# Fitting a nanobody to a Dabb family protein

The surface this nanobody covers is a stretch of helices and the neighboring strands on a Dabb family protein from Bacillaceae. It mixes greasy side chains with charged ones. Every structure and binding effect described here is predicted by computer, not measured in a lab.

Target sequence: MVEHLTFINFGNEEIEDKKVDLIDKIKAFNNHIPGVIDAQAGENFKEGFDFGISIRFKDKKSFEEYIPHPKHQEVASLLREMEMSDFTVVDFEF

Starting nanobody: QVQLVESGGGLVQAGGSLRLSCAASGSTVGSYIMGWYRQAPGKQRELVAAISSSGTITYADSVKGRFTLSRDNAKNTVYLQMNSLKPEDTAVYYCNVMYPADYWGQGTQVTVSS

Folding the sequences together gives this model.
Amino acid sequence: MVEHLTFINFGNEEIEDKKVDLIDKIKAFNNHIPGVIDAQAGENFKEGFDFGISIRFKDKKSFEEYIPHPKHQEVASLLREMEMSDFTVVDFEF
Amino acid sequence: QVQLVESGGGLVQAGGSLRLSCAASGSTVGSYIMGWYRQAPGKQRELVAAISSSGTITYADSVKGRFTLSRDNAKNTVYLQMNSLKPEDTAVYYCNVMYPADYWGQGTQVTVSS
Repeated sequence: MVEHLTFINFGNEEIEDKKVDLIDKIKAFNNHIPGVIDAQAGENFKEGFDFGISIRFKDKKSFEEYIPHPKHQEVASLLREMEMSDFTVVDFEF
Repeated sequence: QVQLVESGGGLVQAGGSLRLSCAASGSTVGSYIMGWYRQAPGKQRELVAAISSSGTITYADSVKGRFTLSRDNAKNTVYLQMNSLKPEDTAVYYCNVMYPADYWGQGTQVTVSS
């Protein structure tokens, strides 16, 4: 399996409606993207990064096919609109 | 924010070669996924080639064996070597950085004449 973790800080002040949309789109990935086992997203309730995303894939091939997938591109475009100030990504197999 | 500058497009005869380059600048996070998409008139934008953060390269079936993607991490630049070009390769080629947000270049025209 592959775990894809993303942690984000946002620089834009008026993004609350976009956060709701972002969470909904990510949580729907396992219904629309082959090989996604689970997808979760949410605001950090502690200190640190503002927002977290966790996507679990069946294998590396499924992760590679996810990259160009239209549903993933919708999320990527929304994140551009939300103007991230920084982020970090961890990808690992297990 | 990431800014992308493409170069290397142009007009070439069928069977010829072109090399595209794309330099990324802006936000300090490293490029995780960089690649090339293309869009021909009246068609949807399609993946040509992409390189992941782990260095795995994915090619569209239509270009496999003819196109080679490479990356220079020190320059934050990707290159697309296009050999054995066909009229069907005629399109605007867009550099893309994706992960977690997507960023796109303005596009460079590639025209392959018969």

Numbering runs sequentially along each chain, without an antibody scheme. Every replacement is in the binder, and each mutant is built from the best design so far.

## S53E, Y99R and A101I

Problem: In the binder's CDR3 loop, Tyr99 hydrogen-bonds to target His4 and touches Val89, while Ala101 meets target Leu79 and Arg80. Ser53 has no steady partner. True or false: this mutant is predicted to bind less well than the start.

Solution: True. It finds no reliable docking position. Trading an aromatic ring for a charge near Val89 may contribute.

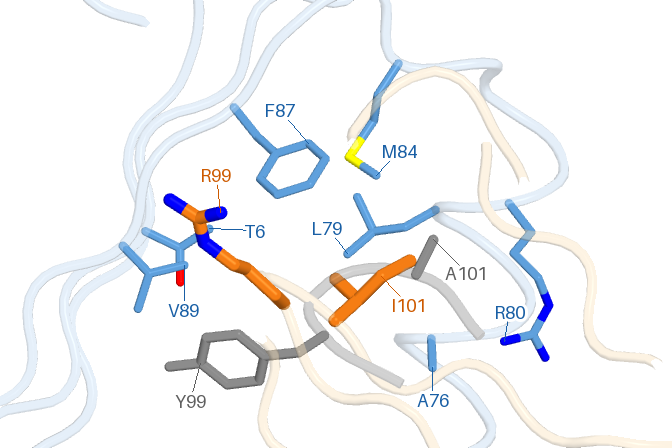
A101I and Y99R near target Leu79, Arg80 and Val89, with old side chains gray, new ones orange and target residues blue. Throughout, dashed lines are the polar contacts of just the one model drawn; some don't hold up in repeat predictions, and the text doesn't count them.

## V29R, T58H and Y99F

Problem: Binder Val29 rests on target Phe87, Thr58 grazes target Glu64, and Tyr99 bonds to target His4. Is the prediction an improvement or a regression?

Solution: Neither; it is about on par, and the start stays. Phe99 leans on target Phe87, which Arg29 only brushes, and His58 hydrogen-bonds to the backbone of target Glu64. Gains may offset losses, but the hydroxyl of Tyr99 looks dispensable.

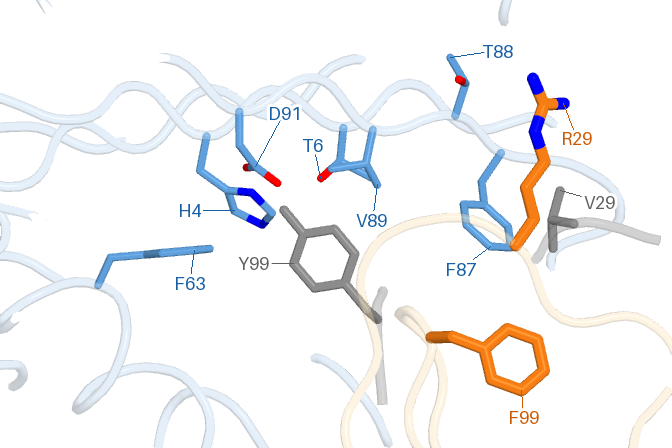
Y99F and V29R near target His4, Phe87 and Val89.

## T56V, Y99I and A101F

Problem: Binder Thr56 grazes target Glu64, Tyr99 meets target His4 and Val89, and Ala101 meets target Leu79 and Arg80. Which way, if any, does predicted binding move?

Solution: Downward, with no convincing complex. Phenylalanine may be too bulky at 101, though the lost ring at 99 could also matter.

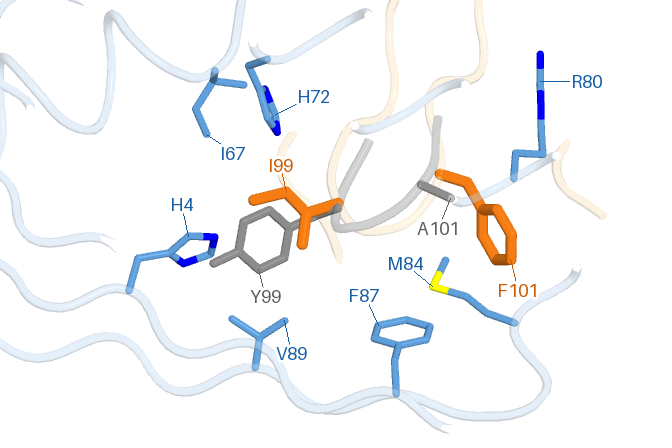
A101F and Y99I near target His4, Arg80 and Phe87.

## S31F, M98F and A101V

Problem: Binder Met98 lies against target His72 and Ala76, Ala101 meets target Leu79 and Arg80, and Ser31 has no regular contact. Which is predicted to bind more tightly, the mutant or the start?

Solution: The start. The mutant's placement is uncertain. A rigid ring may fit the helix less well than flexible methionine.

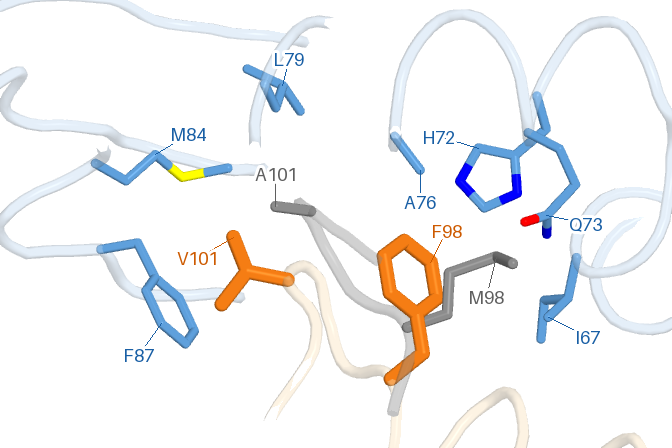
M98F and A101V near target His72, Ala76 and Leu79.

## M98F, P100S and A101G

Problem: Binder Pro100 nestles among target Thr6, Leu79, Met84 and Phe87. Beside it, Met98 touches target His72 and Ala76, and Ala101 target Leu79 and Arg80. True or false: modelled binding weakens.

Solution: True, and no clear binding mode emerges. Serine and glycine probably loosen the loop while removing greasy surface.

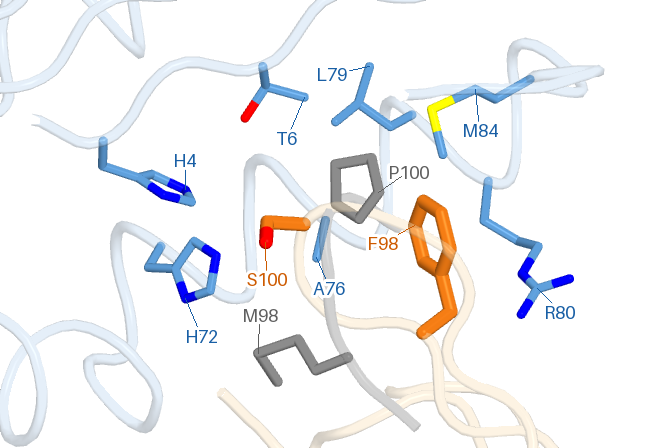
P100S and M98F near target His72, Leu79 and Met84.

## Y99S, P100Y and D102S

Problem: Binder Asp102 forms a salt bridge with target Arg80 and hydrogen bonds with target Ala76 and Ser77. Tyr99 and Pro100 cover the target's strands. Should we expect an improvement or a regression?

Solution: A predicted regression, without a dependable fit. Three well-connected residues change at once, so the cause is unresolved.

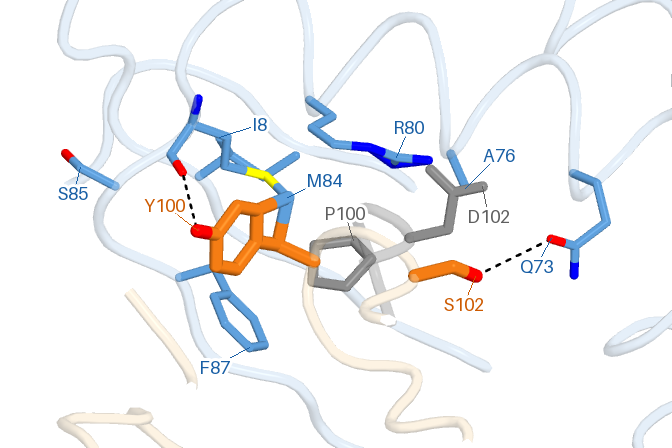
P100Y and D102S near target Ala76, Arg80 and Phe87.

## T58N, Y99E and P100M

Problem: Binder Thr58 skims target Glu64, Tyr99 touches target His4 and Val89, and Pro100 sits by target Met84 and Phe87. Where does computed binding go?

Solution: Down, and the docking is unsettled. Glutamate likely suits this largely nonpolar patch poorly, and methionine lacks proline's stiffness.

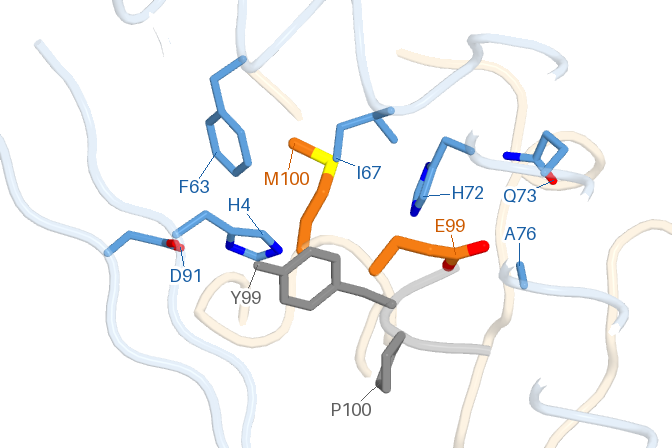
Y99E and P100M near target His4, Ile67 and His72.

## I33W, P100W and Y103M

Problem: Binder Ile33 touches target Ile67, Pro100 sits by target Leu79 and Phe87, and Tyr103 leans on target Arg80. Does the mutant or the start have the tighter predicted grip?

Solution: The start. The mutant has no trustworthy placement, perhaps because two tryptophans crowd the interface.

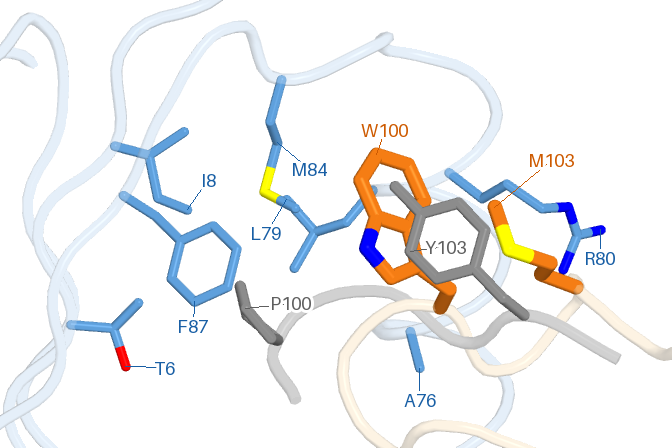
P100W and Y103M, laid onto the earlier design's pose, near target Leu79, Arg80 and Phe87.

## S52D, A101V and D102P

Problem: Binder Ser52 has no steady partner, Ala101 meets target Leu79 and Arg80, and Asp102 bonds to target Ala76, Ser77 and Arg80. True or false: the mutant is expected to bind less well.

Solution: False; it is predicted to bind better and becomes the best design so far. The nanobody shifts. Val101 touches target Ala76 and Leu79, while Pro102 settles on target Ile67 and His72, keeping a backbone hydrogen bond to Arg80. Framework residues Tyr37 and Trp104 reach target Ile67 and Pro68, respectively. Asp52 has no steady contact. A stiffer, greasier loop may outweigh the lost salt bridge, though no single replacement can take the credit.

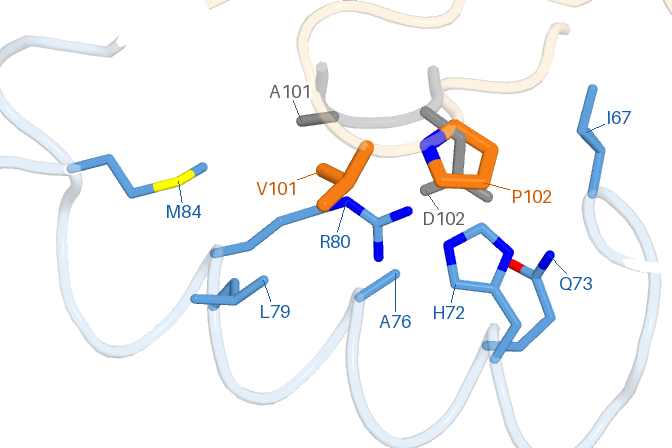
D102P and A101V, with the old binder laid onto the new pose, near target Ile67, His72, Ala76 and Leu79.

## Y99N, V101T and P102D

Problem: Binder Tyr99 now rests on target Phe87, Val101 on target Ala76 and Leu79, and Pro102 on target Ile67 and His72. Is this a computed improvement or regression?

Solution: A large regression, with no credible complex. All three replacements put polar groups where nonpolar surfaces met, which is probably costly.

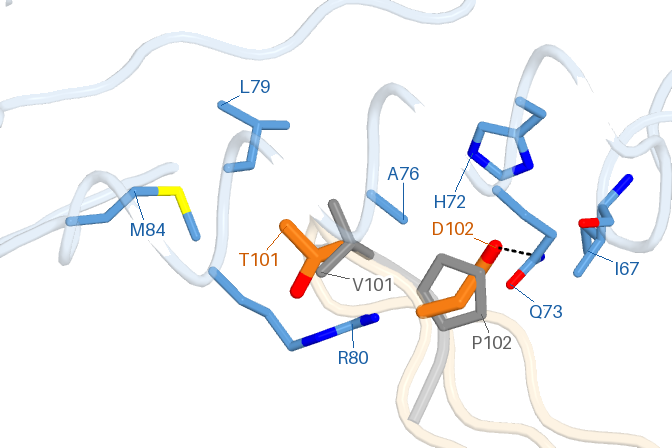
P102D and V101T near target Ile67, His72 and Leu79.

## T58I, P100Y and Y103F

Problem: Binder Thr58 hydrogen-bonds to target Glu64, Pro100 touches target Thr6, Met84 and Phe87, and Tyr103 meets target Arg80. In what direction does predicted binding move?

Solution: Sharply downward, and the docking is unreliable. Isoleucine cannot make threonine's hydrogen bond, and tyrosine may overfill proline's niche.

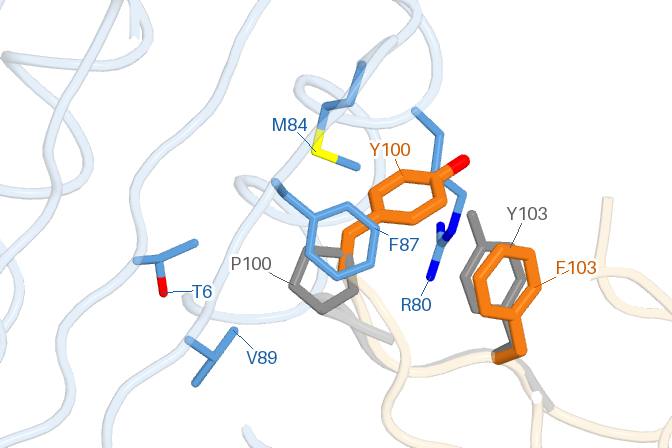
P100Y and Y103F, laid onto the earlier design's pose, near target Arg80, Met84 and Phe87.

## T28N, I33S and S54G

Problem: Binder Ile33 only brushes target Phe63, and neither Thr28 nor Ser54 has a lasting contact. Which is predicted to hold tighter, the mutant or the best design so far?

Solution: The mutant, by a wide margin, so all three replacements carry forward. Ser33 hydrogen-bonds to target Glu64, and binder Gln44, Leu47 and Ala50 gain contacts with target Pro70, Glu65 and Glu64, respectively. A small polar side chain may let this face settle against the helix. Asn28 and Gly54 have no steady partners but could act indirectly.

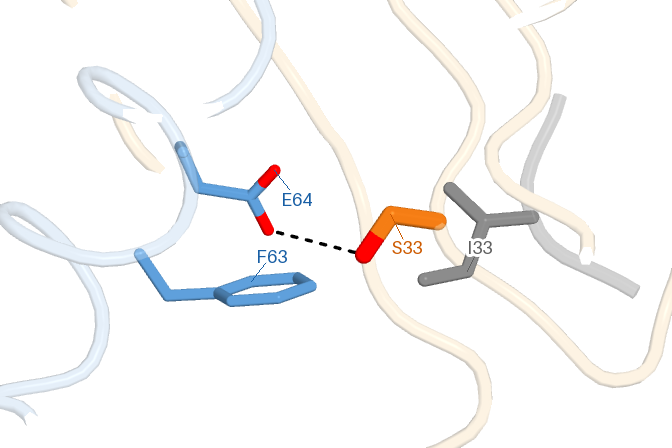
I33S near target Phe63 and Glu64.

## S33I, V101A and P102D

Problem: Binder Ser33 bonds to target Glu64, Val101 touches target Ala76, Leu79 and Met84, and Pro102 covers target Ile67, His72 and Ala76. True or false: restoring their starting residues lowers predicted binding.

Solution: True, and by a lot. The nanobody shifts, and Asp102 regains its salt bridge with target Arg80, but binder Tyr37 and Gln44 lose helix contacts. The three reverted positions seem to matter greatly as a group.

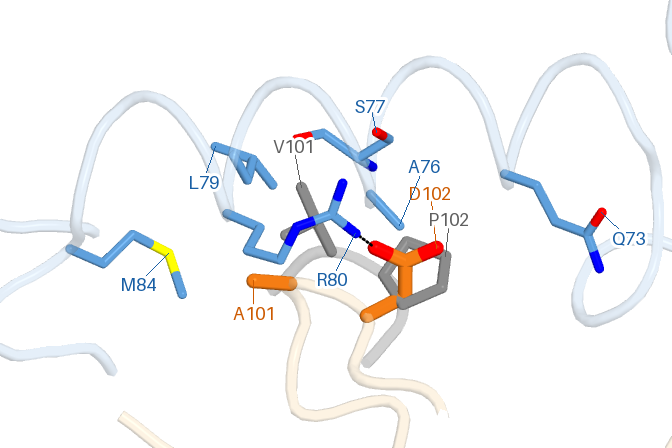
P102D and V101A, with the old binder laid onto the new pose, near target Ala76, Ser77 and Arg80.

## S33A, T58I and Y59N

Problem: Binder Ser33 bonds to target Glu64, while Thr58 touches target Lys61 and Tyr59 skims it. Does the model show an improvement or a regression?

Solution: A large predicted regression. Ile58 meets target Lys60, and Ala33 and Asn59 lack steady contacts. Alanine is small too, so serine's hydroxyl may matter, although the other replacements cloud that reading.

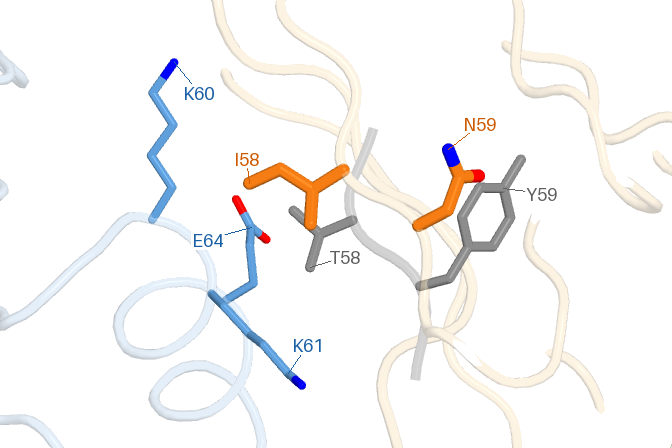
T58I and Y59N near target Lys60, Lys61 and Glu64.

## S33I, M98E and V101A

Problem: Binder Ser33 pairs with target Glu64, Met98 lies on target Ile67 and His72, and Val101 meets target Ala76, Leu79 and Met84. Which way does expected binding go?

Solution: Far down, with no settled placement. Likely costs include a lost hydrogen bond, less packing and a charge beside target Ile67.

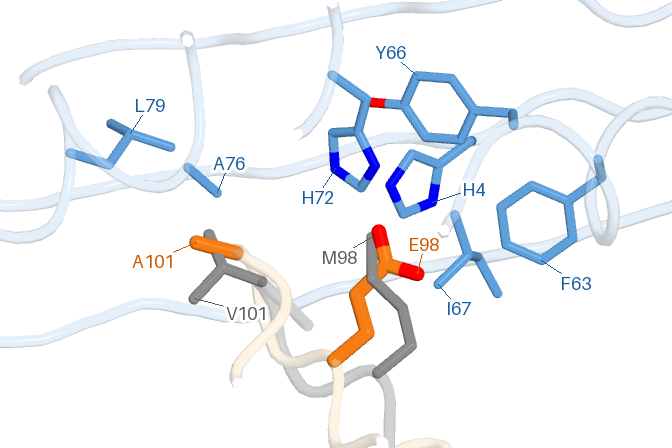
M98E and V101A near target Ile67, His72 and Leu79.

## S33K, M98T and P102Q

Problem: Binder Ser33 bonds to target Glu64, and both Met98 and Pro102 cover target Ile67 and His72. Does the mutant or the best design so far bind more tightly in the prediction?

Solution: The best design so far, by a long way. The mutant docks ambiguously. Lysine could complement glutamate but may be too long, and the other replacements remove greasy cover.

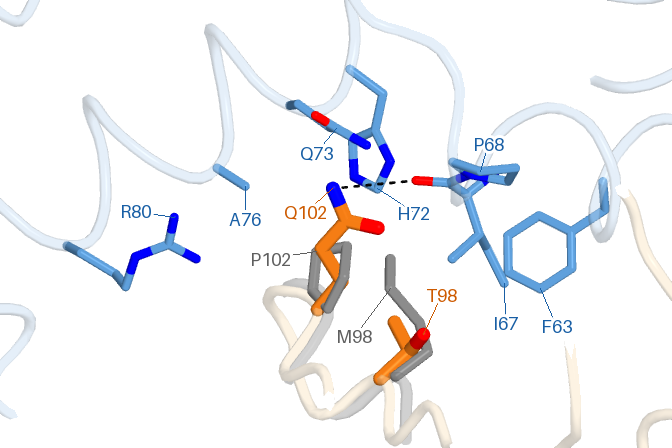
P102Q and M98T near target Ile67, His72 and Ala76.

## D52N, P100V and Y103W

Problem: Binder Asp52 now forms a salt bridge with target Lys60, Pro100 touches target Met84 and Phe87, and Tyr103 grazes target Arg80. True or false: predicted binding falls.

Solution: True. Val100 keeps proline's partners and adds target Thr6, and Trp103 still grazes Arg80. However, neither Asn52 nor binder Thr56 bonds to target Lys60. Losing that anchor may outweigh the added packing.

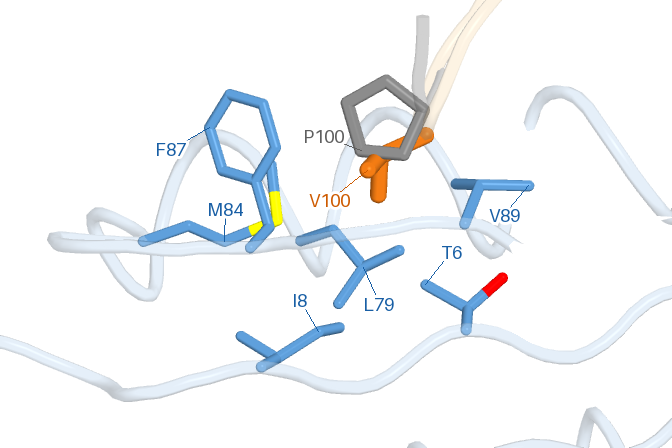
P100V near target Thr6, Met84 and Phe87.

## S33D, D52E and Y59R

Problem: Binder Ser33 pairs with target Glu64, Asp52 pairs with target Lys60, and Tyr59 brushes target Lys61. Is the computed result an improvement or a regression?

Solution: A large regression. None of the new residues holds a steady contact, and several framework contacts vanish. Asp33 probably repels target Glu64, while Glu52 keeps the charge but may have the wrong reach.

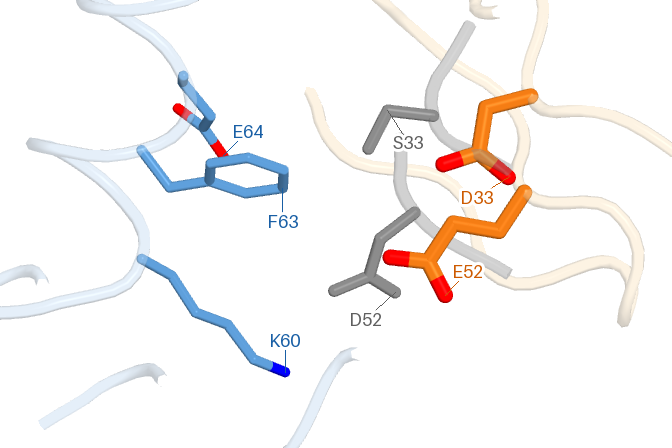
D52E and S33D near target Lys60 and Glu64.

## T58D, Y99M and V101I

Problem: Binder Thr58 rests on target Lys61, Tyr99 on target Phe87, and Val101 on target Ala76, Leu79 and Met84. Which way, if any, does modelled binding move?

Solution: Steeply downward. Ile101 keeps valine's partners, but Met99 only skims target Phe87, and binder Thr56 loses target Lys60. Asp58 ends up grazing target Glu64, where like charges may clash.

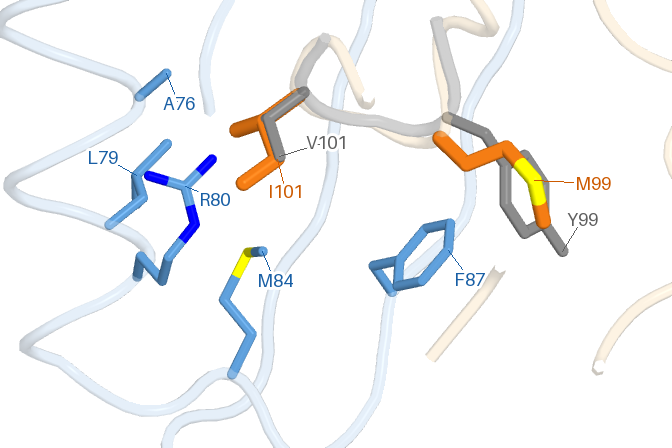
V101I and Y99M near target Leu79, Met84 and Phe87.

## What this target wants from a binder

The best design overall carries T28N, I33S, S52D, S54G, A101V and D102P. It is predicted to bind far better than the start, with moderate confidence in the modelled interface.

Final nanobody: QVQLVESGGGLVQAGGSLRLSCAASGSNVGSYSMGWYRQAPGKQRELVAAIDSGGTITYADSVKGRFTLSRDNAKNTVYLQMNSLKPEDTAVYYCNVMYPVPYWGQGTQVTVSS

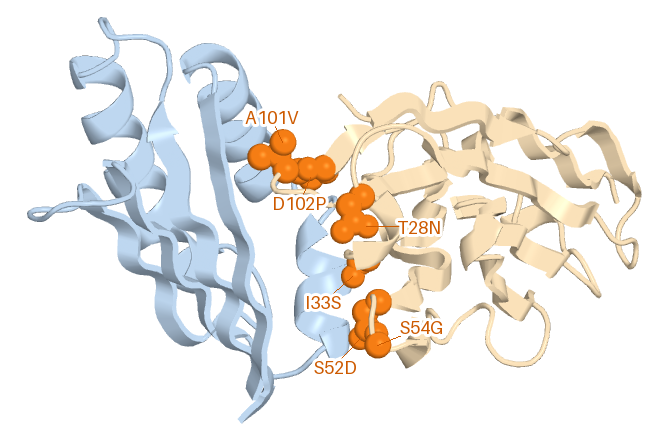
The final complex, with the target pale blue, the binder pale orange and side chains that differ from the start as orange spheres.

The predictions favor a compact, largely nonpolar CDR3. Binder Met98 and Pro102 cover target Ile67 and His72, Val101 fits against target Ala76, Leu79 and Met84, and an aromatic ring at 99 joins Pro100 on target Phe87. Framework residues Tyr37 and Trp104 extend the cover over target Ile67 and Pro68.

At the charged end of the site, they favor short polar side chains: binder Ser33 for target Glu64, Asp52 and Thr56 for target Lys60, and Thr58 beside target Lys61, which also forms a salt bridge with binder Asp61.

They disfavor replacing Pro100, putting charges at 98 or 99, returning to aspartate at 102, and placing bulk or negative charge at 33. Because replacements always came in groups, these preferences are inferences from combinations.